The starting design was an antibody Fv modelled against the divalent-cation tolerance protein CutA from Nitrobacteraceae, with its heavy chain on a helical face and its light chain on neighbouring loops and strands.

Target sequence: MDQGEACVVMVTAPNKEEAERLAVATLEARLAACVQIQAITSHYWWDGKITSDAEQLLLFKTLPTKFAALRDLITSLHSYDTPEIIQLPVTAGAEKYLGWIRRETGA

Starting design: VH: QVQLVQSGAEVKKPGASVKVSCKGSGYNSPTVVIHWVRQAPGQRLEWIGEILPSVSMAKYNQKFKGRVTLTVDISASTAYMELSSLRSEDTAVYYCARNLEGNASVPAIWGQGTLVTVSS VL: DVVMTQSPLSLPVTPGEPASISCRSSQSLLDPKYKKQLNWYLQKPGQSPQLLIYGASNRASGVPDRFSGSGSGTDFTLKISRVEAEDVGVYYCMQSNYDPGTFGQGTKVEIK

The two are predicted to dock like this:
């Protein structure tokens, strides 16, 4: 039984220092229950060329009702003009884990 | 409206340390960043570092790494900059500045400045 | 570090006349990802810096509309359409795109 919705918000950051700052600030504000950080390589078009960068991917475990505040805080702290900030719905999860997400975000 | 109030002028000898305070508001907000900038007499402004007071996370200009420490006392609504191993070239006015609303990287509201004089 | 170079370094002006200050960065602030963070400050005699322009072209709250900023890439300009006596002081550009944030040398504007 779905006791409430949960979501994963994906965000990229340019380096580990900024990724950690985003993670800690959003956790302290209770806008996420958990933030996982993974080094990635991104490829994309820029100025007519395919460009690549090393980046950090952040996965925020949170609630859809927290998304607007989470987005606004991330945007305020983020060095990117148009940071990746996208929400993925959680369609199912272990009940205790989903309950933990709700509790840690002040639900 | 928003004001940053810094501690008074200091006179120090070479090799000493100085700790400048910056009293403000909203330091428990994760959107608030406090920048530190100095200006030696007749020189350009120079960024020292910044702190996110709500979580006590600082980042520093490499030029000052190892000599500067940024801290905060949330309960006193006060940020601090400590500069150690002072030299005569550290004589400057030291400013704290709060970021522009919605943009952590832009110093916007500046304190009145604290003159630190390093002389033998 | 990104070097910010201002021109001129001294700018005597006549009240009522326009003034223009250039700022050039050693590295383009036009980047696929980073914000364009070119800021302008005025430091009046004996005062702290005050923010005039952020993001190259946005006026800060309370700044008169005679101040305008423009530019992209490496070349930026602050214009004062009609200089007033209260506009005297030293003007600084600053980039905050890249660590460390860096300032120009300053342009001293004074009434002749």
């Amino acid at each position: 039984m779905d006791q409430g919705e949960a979501c994963v918000v994906m965000v990229t950051a340019p380096n580990k220092e900024e990724a950690e700052r985003l993670a800690v600030a959003t956790l302290e504000a209770r806008l996420a229950a958990c933030v996982q950080i993974q080094a990635i390589t991104s490829h994309y078009w820029w100025d007519g060329k395919i460009t690549s960068d090393a980046e950090q991917l952040l996965l925020f475990k949170t609630l859809p009702t927290k998304f607007a505040a989470l987005r606004d805080l991330i945007t305020s702290l983020h060095s990117y003009d148009t940071p990746e900030i996208i929400q993925l719905p959680v369609t199912a999860g272990a009940e205790k884990y989903l309950g933990w997400i709700r509790r840690e975000t002040g639900a | 409206q928003v004001q940053l109030v810094q501690s008074g002028a200091e006179v120090k000898k070479p090799g000493a340390s100085v700790k400048v305070s910056c009293k403000g508001s909203g330091y428990n907000s994760p959107t608030v960043v406090i920048h530190w900038v100095r200006q030696a007499p007749g020189q350009r402004l120079e960024w020292i570092g910044e702190i996110l007071p709500s979580v006590s996370m600082a980042k520093y200009n490499q030029k000052f790494k190892g000599r500067v420490t940024l801290t905060v006392d949330i309960s006193a609504s006060t940020a601090y900059m400590e500069l150690s191993s002072l030299r005569s070239e550290d004589t400057a006015v030291y400013y704290c500045a709060r970021n522009l609303e919605g943009n952590a990287s832009v110093p916007a509201i500046w304190g009145q400045g604290t003159l630190v004089t390093v002389s033998s | 570090d990104v070097v910010m170079t201002q021109s001129p370094l001294s700018l005597p002006v006549t009240p009522g006349e326009p003034a223009s200050i250039s700022c050039r960065s050693s590295q383009s602030l036009l980047d696929p990802k980073y914000k364009k963070q070119l800021n302008w400050y005025l430091q009046k005699p004996g005062q702290s810096p005050q923010l005039l322009i952020y993001g190259a072209s946005n006026r800060a709250s309370g700044v008169p509309d005679r101040f305008s900023g423009s530019g992209s890439g490496t070349d930026f300009t602050l214009k004062i359409s009609r200089v007033e006596a209260e506009d005297v002081g030293v003007y600084y550009c600053m980039q905050s795109n890249y660590d460390p944030g860096t300032f120009g040398q300053g342009t001293k504007v004074e009434i002749k």

Every structure and binding outcome here came from computation, not experiment. Numbering is sequential along each chain; binder residues are marked heavy or light, and unmarked residues belong to the target.

Heavy L52, V55 and M57 covered a patch including R21, V24 and L77, while heavy E50 formed a salt bridge with R21. In CDR-L1, light K33 paired with D53 and E55, and the backbones of light K33 and K35 hydrogen-bonded to those of target D81 and S79.

The first variant combined L to E at heavy position 52 with S to K at heavy position 54, both in CDR-H2. The leucine had rested against R21 and L77, and the serine had grazed E28. Predicted association was strongly disfavored relative to the start. No reliable pose emerged; putting a charge beside nonpolar L77 may have been costly, though neither substitution was tested alone.

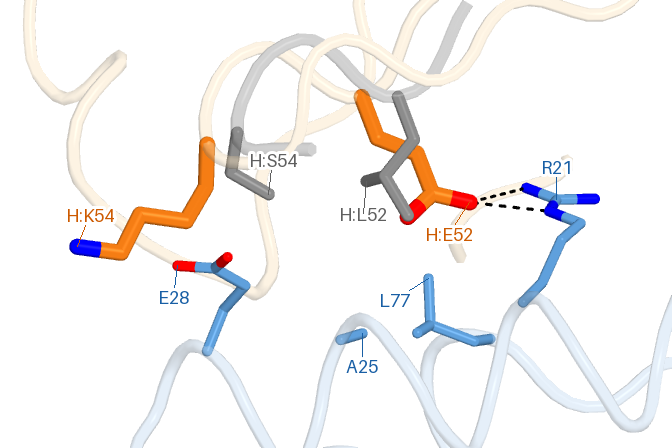
L to E at heavy 52 and S to K at heavy 54 near R21, E28 and L77, with old side chains gray, new ones orange and target residues blue. The close-ups each come from a single predicted structure, whose polar contacts are dashed; the text goes by what most predictions agree on, which may be fewer bonds.

V to M at heavy position 55 replaced a side chain lying against V24 and E28. It rendered the binder much less potent in the prediction. Methionine kept V24 but exchanged E28 for A25, suggesting that a short, branched residue fitted this helix better.

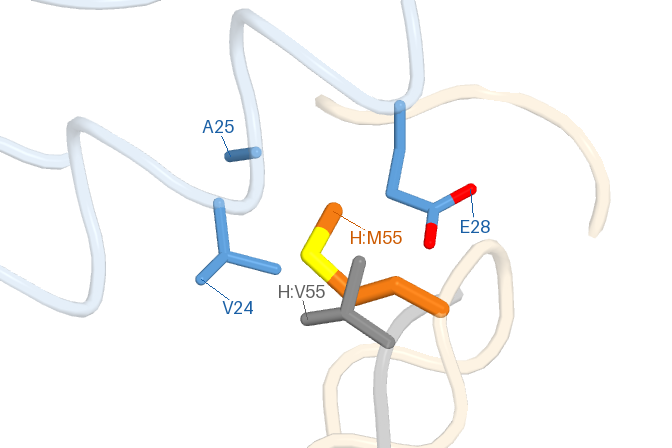
V to M at heavy 55 beside V24, A25 and E28.

Next came K to R at light position 33 and Y to R at light position 34. Besides its salt bridges, the lysine had touched Y44 and Y80; the tyrosine had touched P14, S79 and Y80. The pair worsened modelled binding. Light R33 bridged to E55 but not D53, and light R34 hydrogen-bonded to S79, perhaps a poor exchange for an aromatic ring.

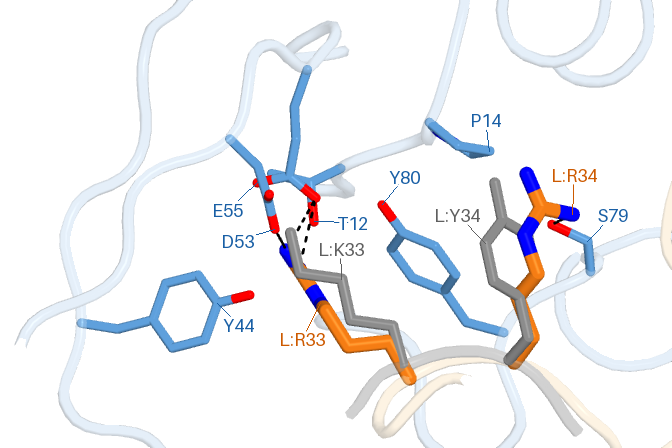
K to R at light 33 and Y to R at light 34 among Y44, D53, E55 and Y80.

T to V at heavy position 31, which had skimmed L73 and S76, accompanied Y to G at light position 34, which had met P14, S79 and Y80. Computed association was heavily disfavored. The model found no dependable placement, plausibly because glycine removed the ring's packing and loosened CDR-L1.

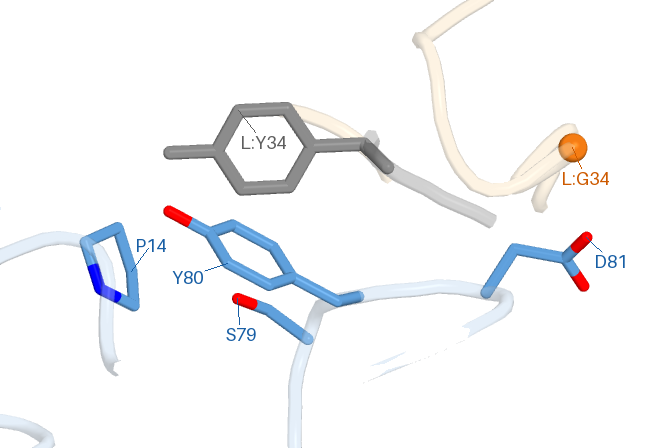
Y to G at light 34, laid onto the earlier design's pose near P14, S79 and Y80.

T to G at the same heavy position 31 was paired with A to Y at heavy position 104, where the CDR-H3 alanine had touched L77 and made a backbone hydrogen bond to S76. Together they raised predicted potency, and this variant became the current lead. Both positions kept their contacts, while light K33 switched from packing against Y44 to hydrogen bonding with it. Tyrosine may have covered the helix more fully, but neither substitution could be credited alone.

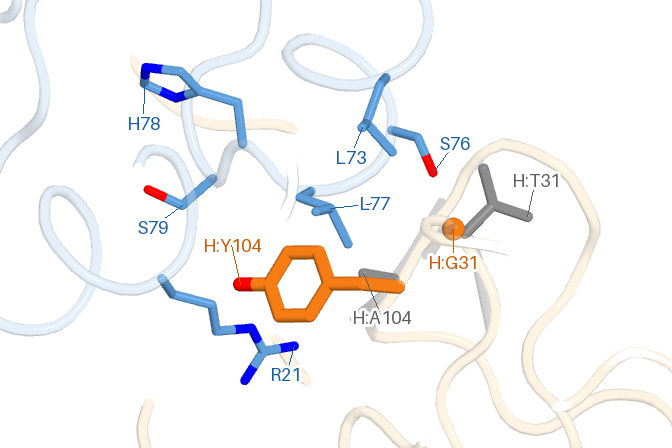
A to Y at heavy 104 and T to G at heavy 31 around L73, S76 and L77.

Consider G to P at light position 101, a CDR-L3 site without persistent target contact, which left expected binding about the same. Proline likewise stayed clear of the target and was not retained.

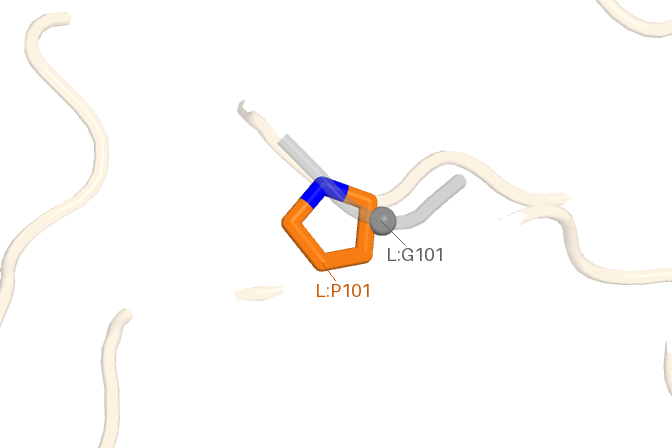
G to P at light 101, with no target residue close enough to draw.

S to N at heavy position 54, bordering E28, came with Y to Q at light position 34, which had lain against S79 and Y80. Predicted association was disfavored relative to the current lead. Asparagine remained peripheral, whereas glutamine kept Y80 but lost S79, again hinting at the value of a ring.

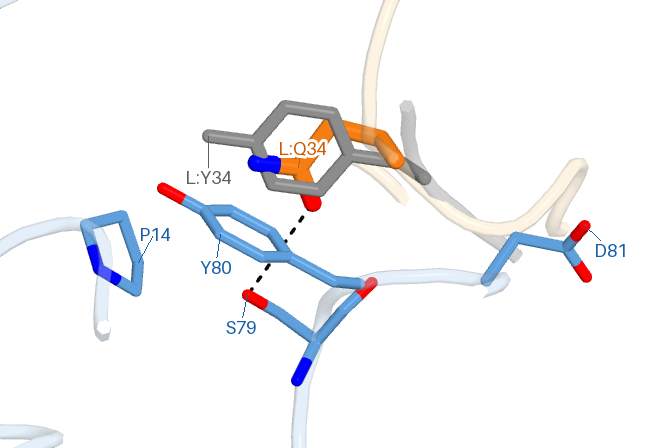
Y to Q at light 34 near P14, S79 and Y80.

P to W at heavy position 30 altered a CDR-H1 residue seated on A29 and L73. It made the binder far less potent by computation. Tryptophan touched the same residues, so those contacts did not explain the drop; excess bulk or the loss of proline's rigidity might have contributed.

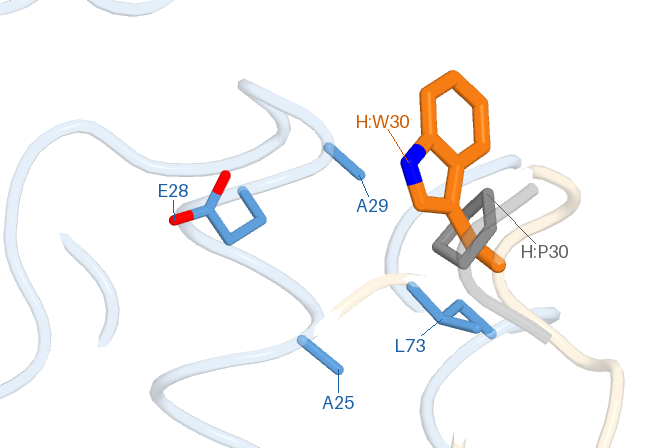
P to W at heavy 30 beside A29 and L73.

N to H at heavy position 103, on the fringe of S76, was combined with K to N at light position 33, which had engaged Y44, D53, E55, Y80 and D81. Modelled binding worsened greatly, and the pose became uncertain. A short, neutral amide could not reproduce lysine's salt bridges, a likely source of the loss.

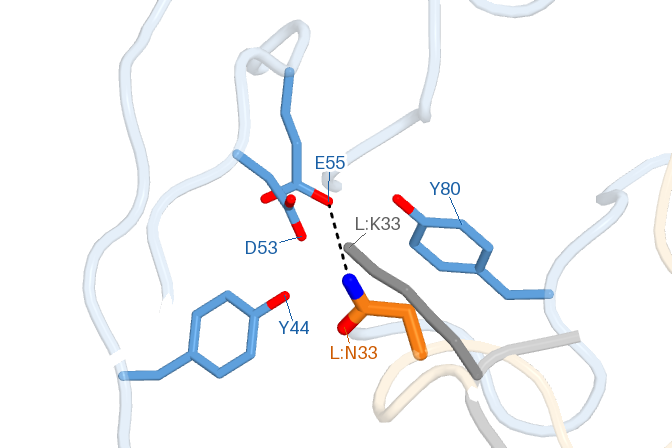
K to N at light 33 near Y44, D53, E55 and Y80.

Another variant joined L to Y at heavy position 52, over R21 and L77, with K to A at light position 33, the partner of D53 and E55. Association was predicted to be strongly disfavored, with no trustworthy pose. Alanine removed the charge pairing and tyrosine may have crowded the helices; either could have been responsible.

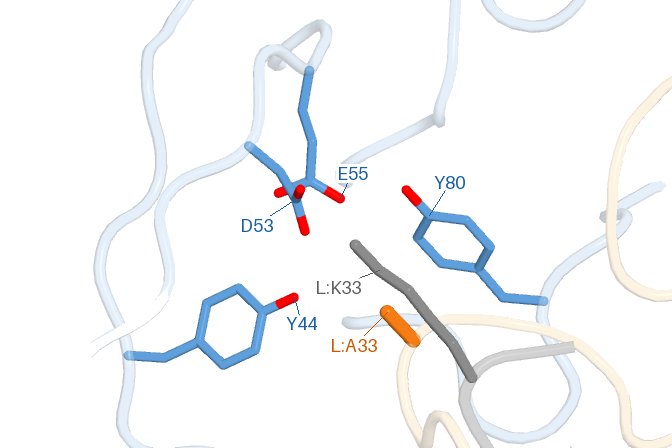
K to A at light 33 near Y44, D53, E55 and Y80.

V to N at heavy position 33 accompanied Y to N at heavy position 104. The valine had brushed R21 and L77, while the tyrosine had covered L77 and bonded through its backbone to S76. Expected potency fell steeply. No convincing pose remained, possibly because small polar amides were poor neighbours for L77.

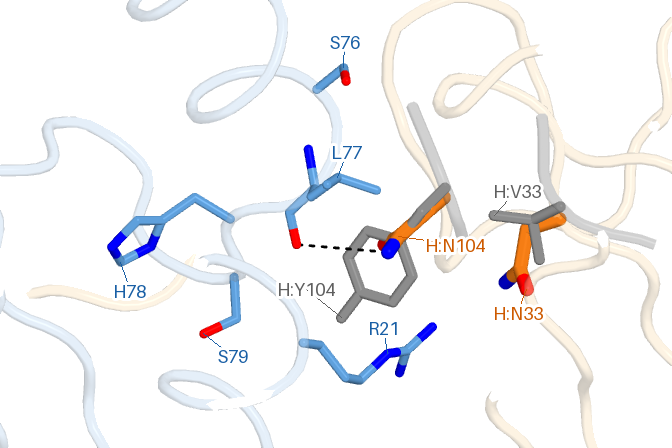
Y to N at heavy 104 and V to N at heavy 33 around R21, S76 and L77.

Consider G to L at heavy position 102, previously in glancing contact with T75 and S76, which greatly worsened predicted binding. Leucine reached D72, but heavy Y104 lost both its S76 hydrogen bond and its L77 packing. Glycine probably permitted a CDR-H3 shape that leucine could not adopt.

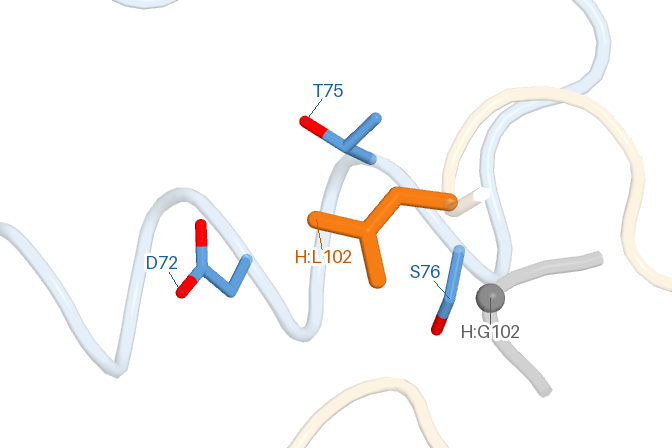
G to L at heavy 102 beside D72, T75 and S76.

V to L at heavy position 33, at the edge of R21 and L77, was tried with Y to L at light position 34, against S79 and Y80. Computed association was much less favored than for the current lead. Light L34 kept both contacts, but heavy L33 and L52 lost touch with target L77. The larger residue at heavy 33 may have disturbed its neighbours, although the missing ring could also have mattered.

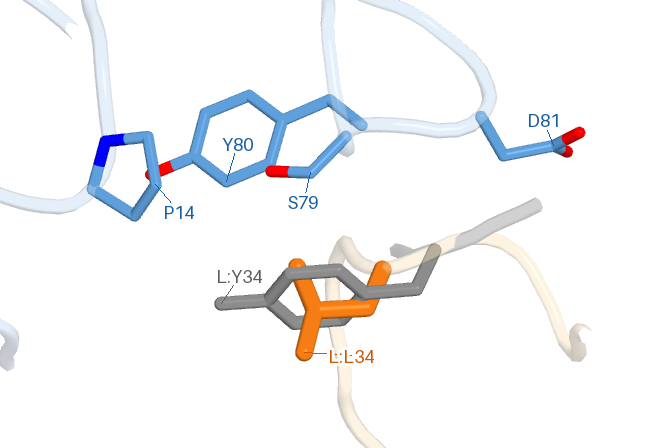
Y to L at light 34 near P14, S79 and Y80.

D to L at light position 31 changed a residue that had only grazed W46. It rendered the binder more potent in the model and was carried forward. Leucine also merely grazed W46, but light P32 and K33 gained packing against target Y44, and light K35 against S79. Removing the charge may have helped the loop settle, even though light K33 gave up its D53 salt bridge and Y44 hydrogen bond.

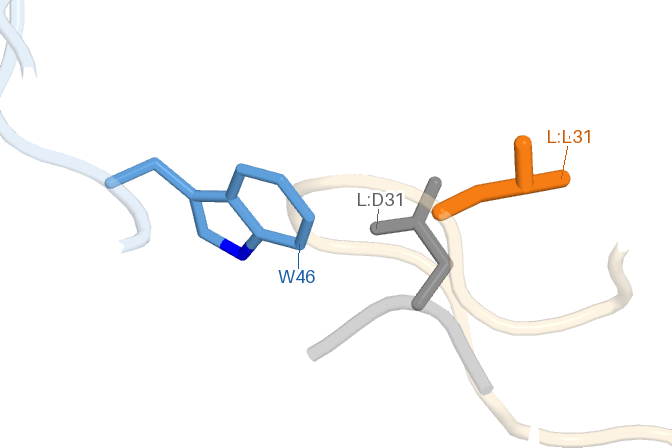
D to L at light 31 beside W46.

P to V at heavy position 53, which had no lasting target contact, came with N to D at heavy position 103, which had skimmed S76. The pair improved predicted binding and joined the current lead. Neither residue gained a contact, and heavy P30 lost A29, leaving the improvement unexplained by the contacts.

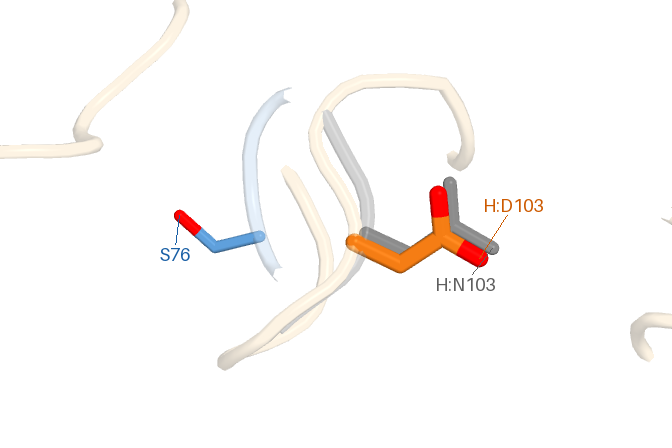
N to D at heavy 103 beside S76.

Y to H at light position 34 exchanged the ring resting on P14, S79 and Y80. Modelled association was on par with the current lead, which kept its tyrosine. Histidine held S79 and Y80 without P14, suggesting that a smaller aromatic ring sufficed.

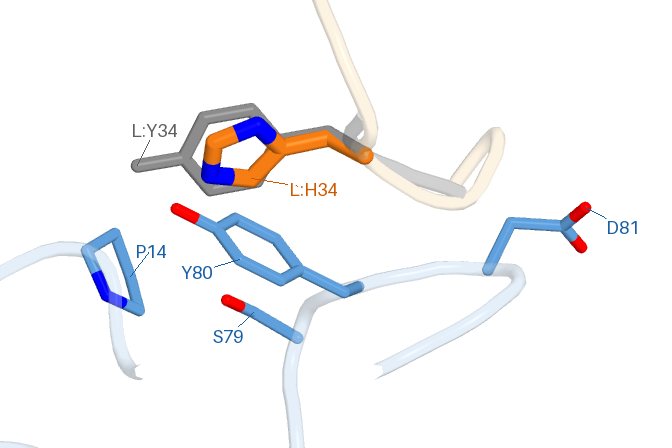
Y to H at light 34 near P14, S79 and Y80.

V to L at heavy position 33 and S to Y at heavy position 54 enlarged residues that had just reached L77 and E28, respectively. Predicted potency dropped sharply. Tyrosine lay against E28 and A29 and hydrogen-bonded to the E28 backbone, while leucine brushed R21 instead of L77. Every variant replacing heavy V33 fared much worse, which implicated that position without isolating it.

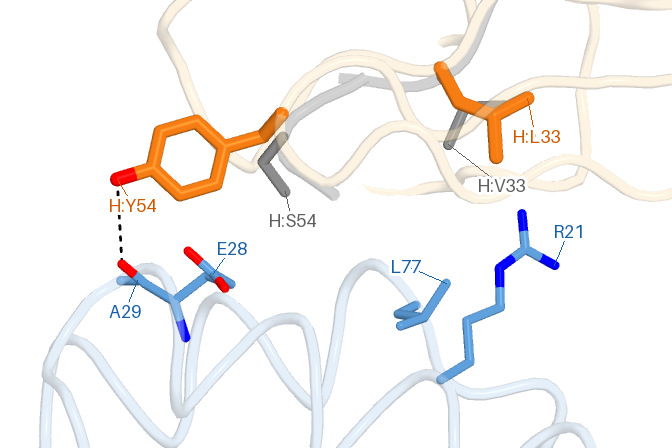
S to Y at heavy 54 and V to L at heavy 33 among R21, E28, A29 and L77.

The best design overall carried heavy G31, V53, D103 and Y104 together with light L31, and was predicted to bind far better than the start, with a confidently modelled interface.

Final design: VH: QVQLVQSGAEVKKPGASVKVSCKGSGYNSPGVVIHWVRQAPGQRLEWIGEILVSVSMAKYNQKFKGRVTLTVDISASTAYMELSSLRSEDTAVYYCARNLEGDYSVPAIWGQGTLVTVSS VL: DVVMTQSPLSLPVTPGEPASISCRSSQSLLLPKYKKQLNWYLQKPGQSPQLLIYGASNRASGVPDRFSGSGSGTDFTLKISRVEAEDVGVYYCMQSNYDPGTFGQGTKVEIK

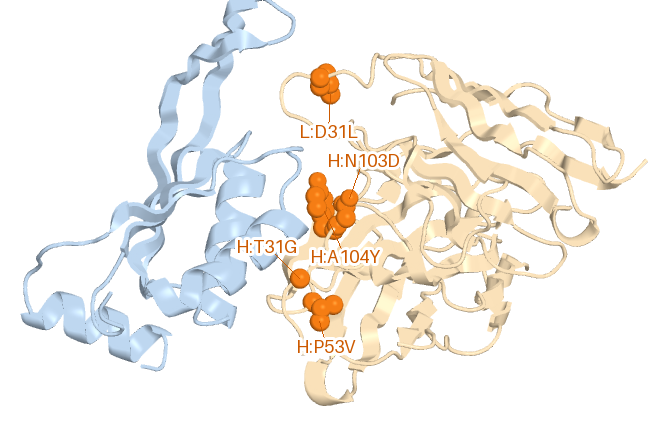
The whole final complex, with the target pale blue, the binder pale orange and side chains differing from the start as orange spheres.

On the helices, the predictions favored compact nonpolar side chains at heavy 30, 33, 52 and 55, alongside the unchanged heavy M57 and the salt bridge from heavy E50 to R21. In CDR-H3 they favored glycine at heavy 102 and, as part of a pair, tyrosine at heavy 104, which ultimately packed against R21, S76, L77 and H78. In CDR-L1 they favored leucine over aspartate at light 31, lysine at light 33 reaching E55, and an aromatic ring at light 34, with backbone hydrogen bonds to S79 and D81 preserved. They disfavored added bulk at heavy 30, 55 and 102 and, less certainly because substitutions came together, small polar or acidic residues beside L77 and a short, neutral side chain at light 33.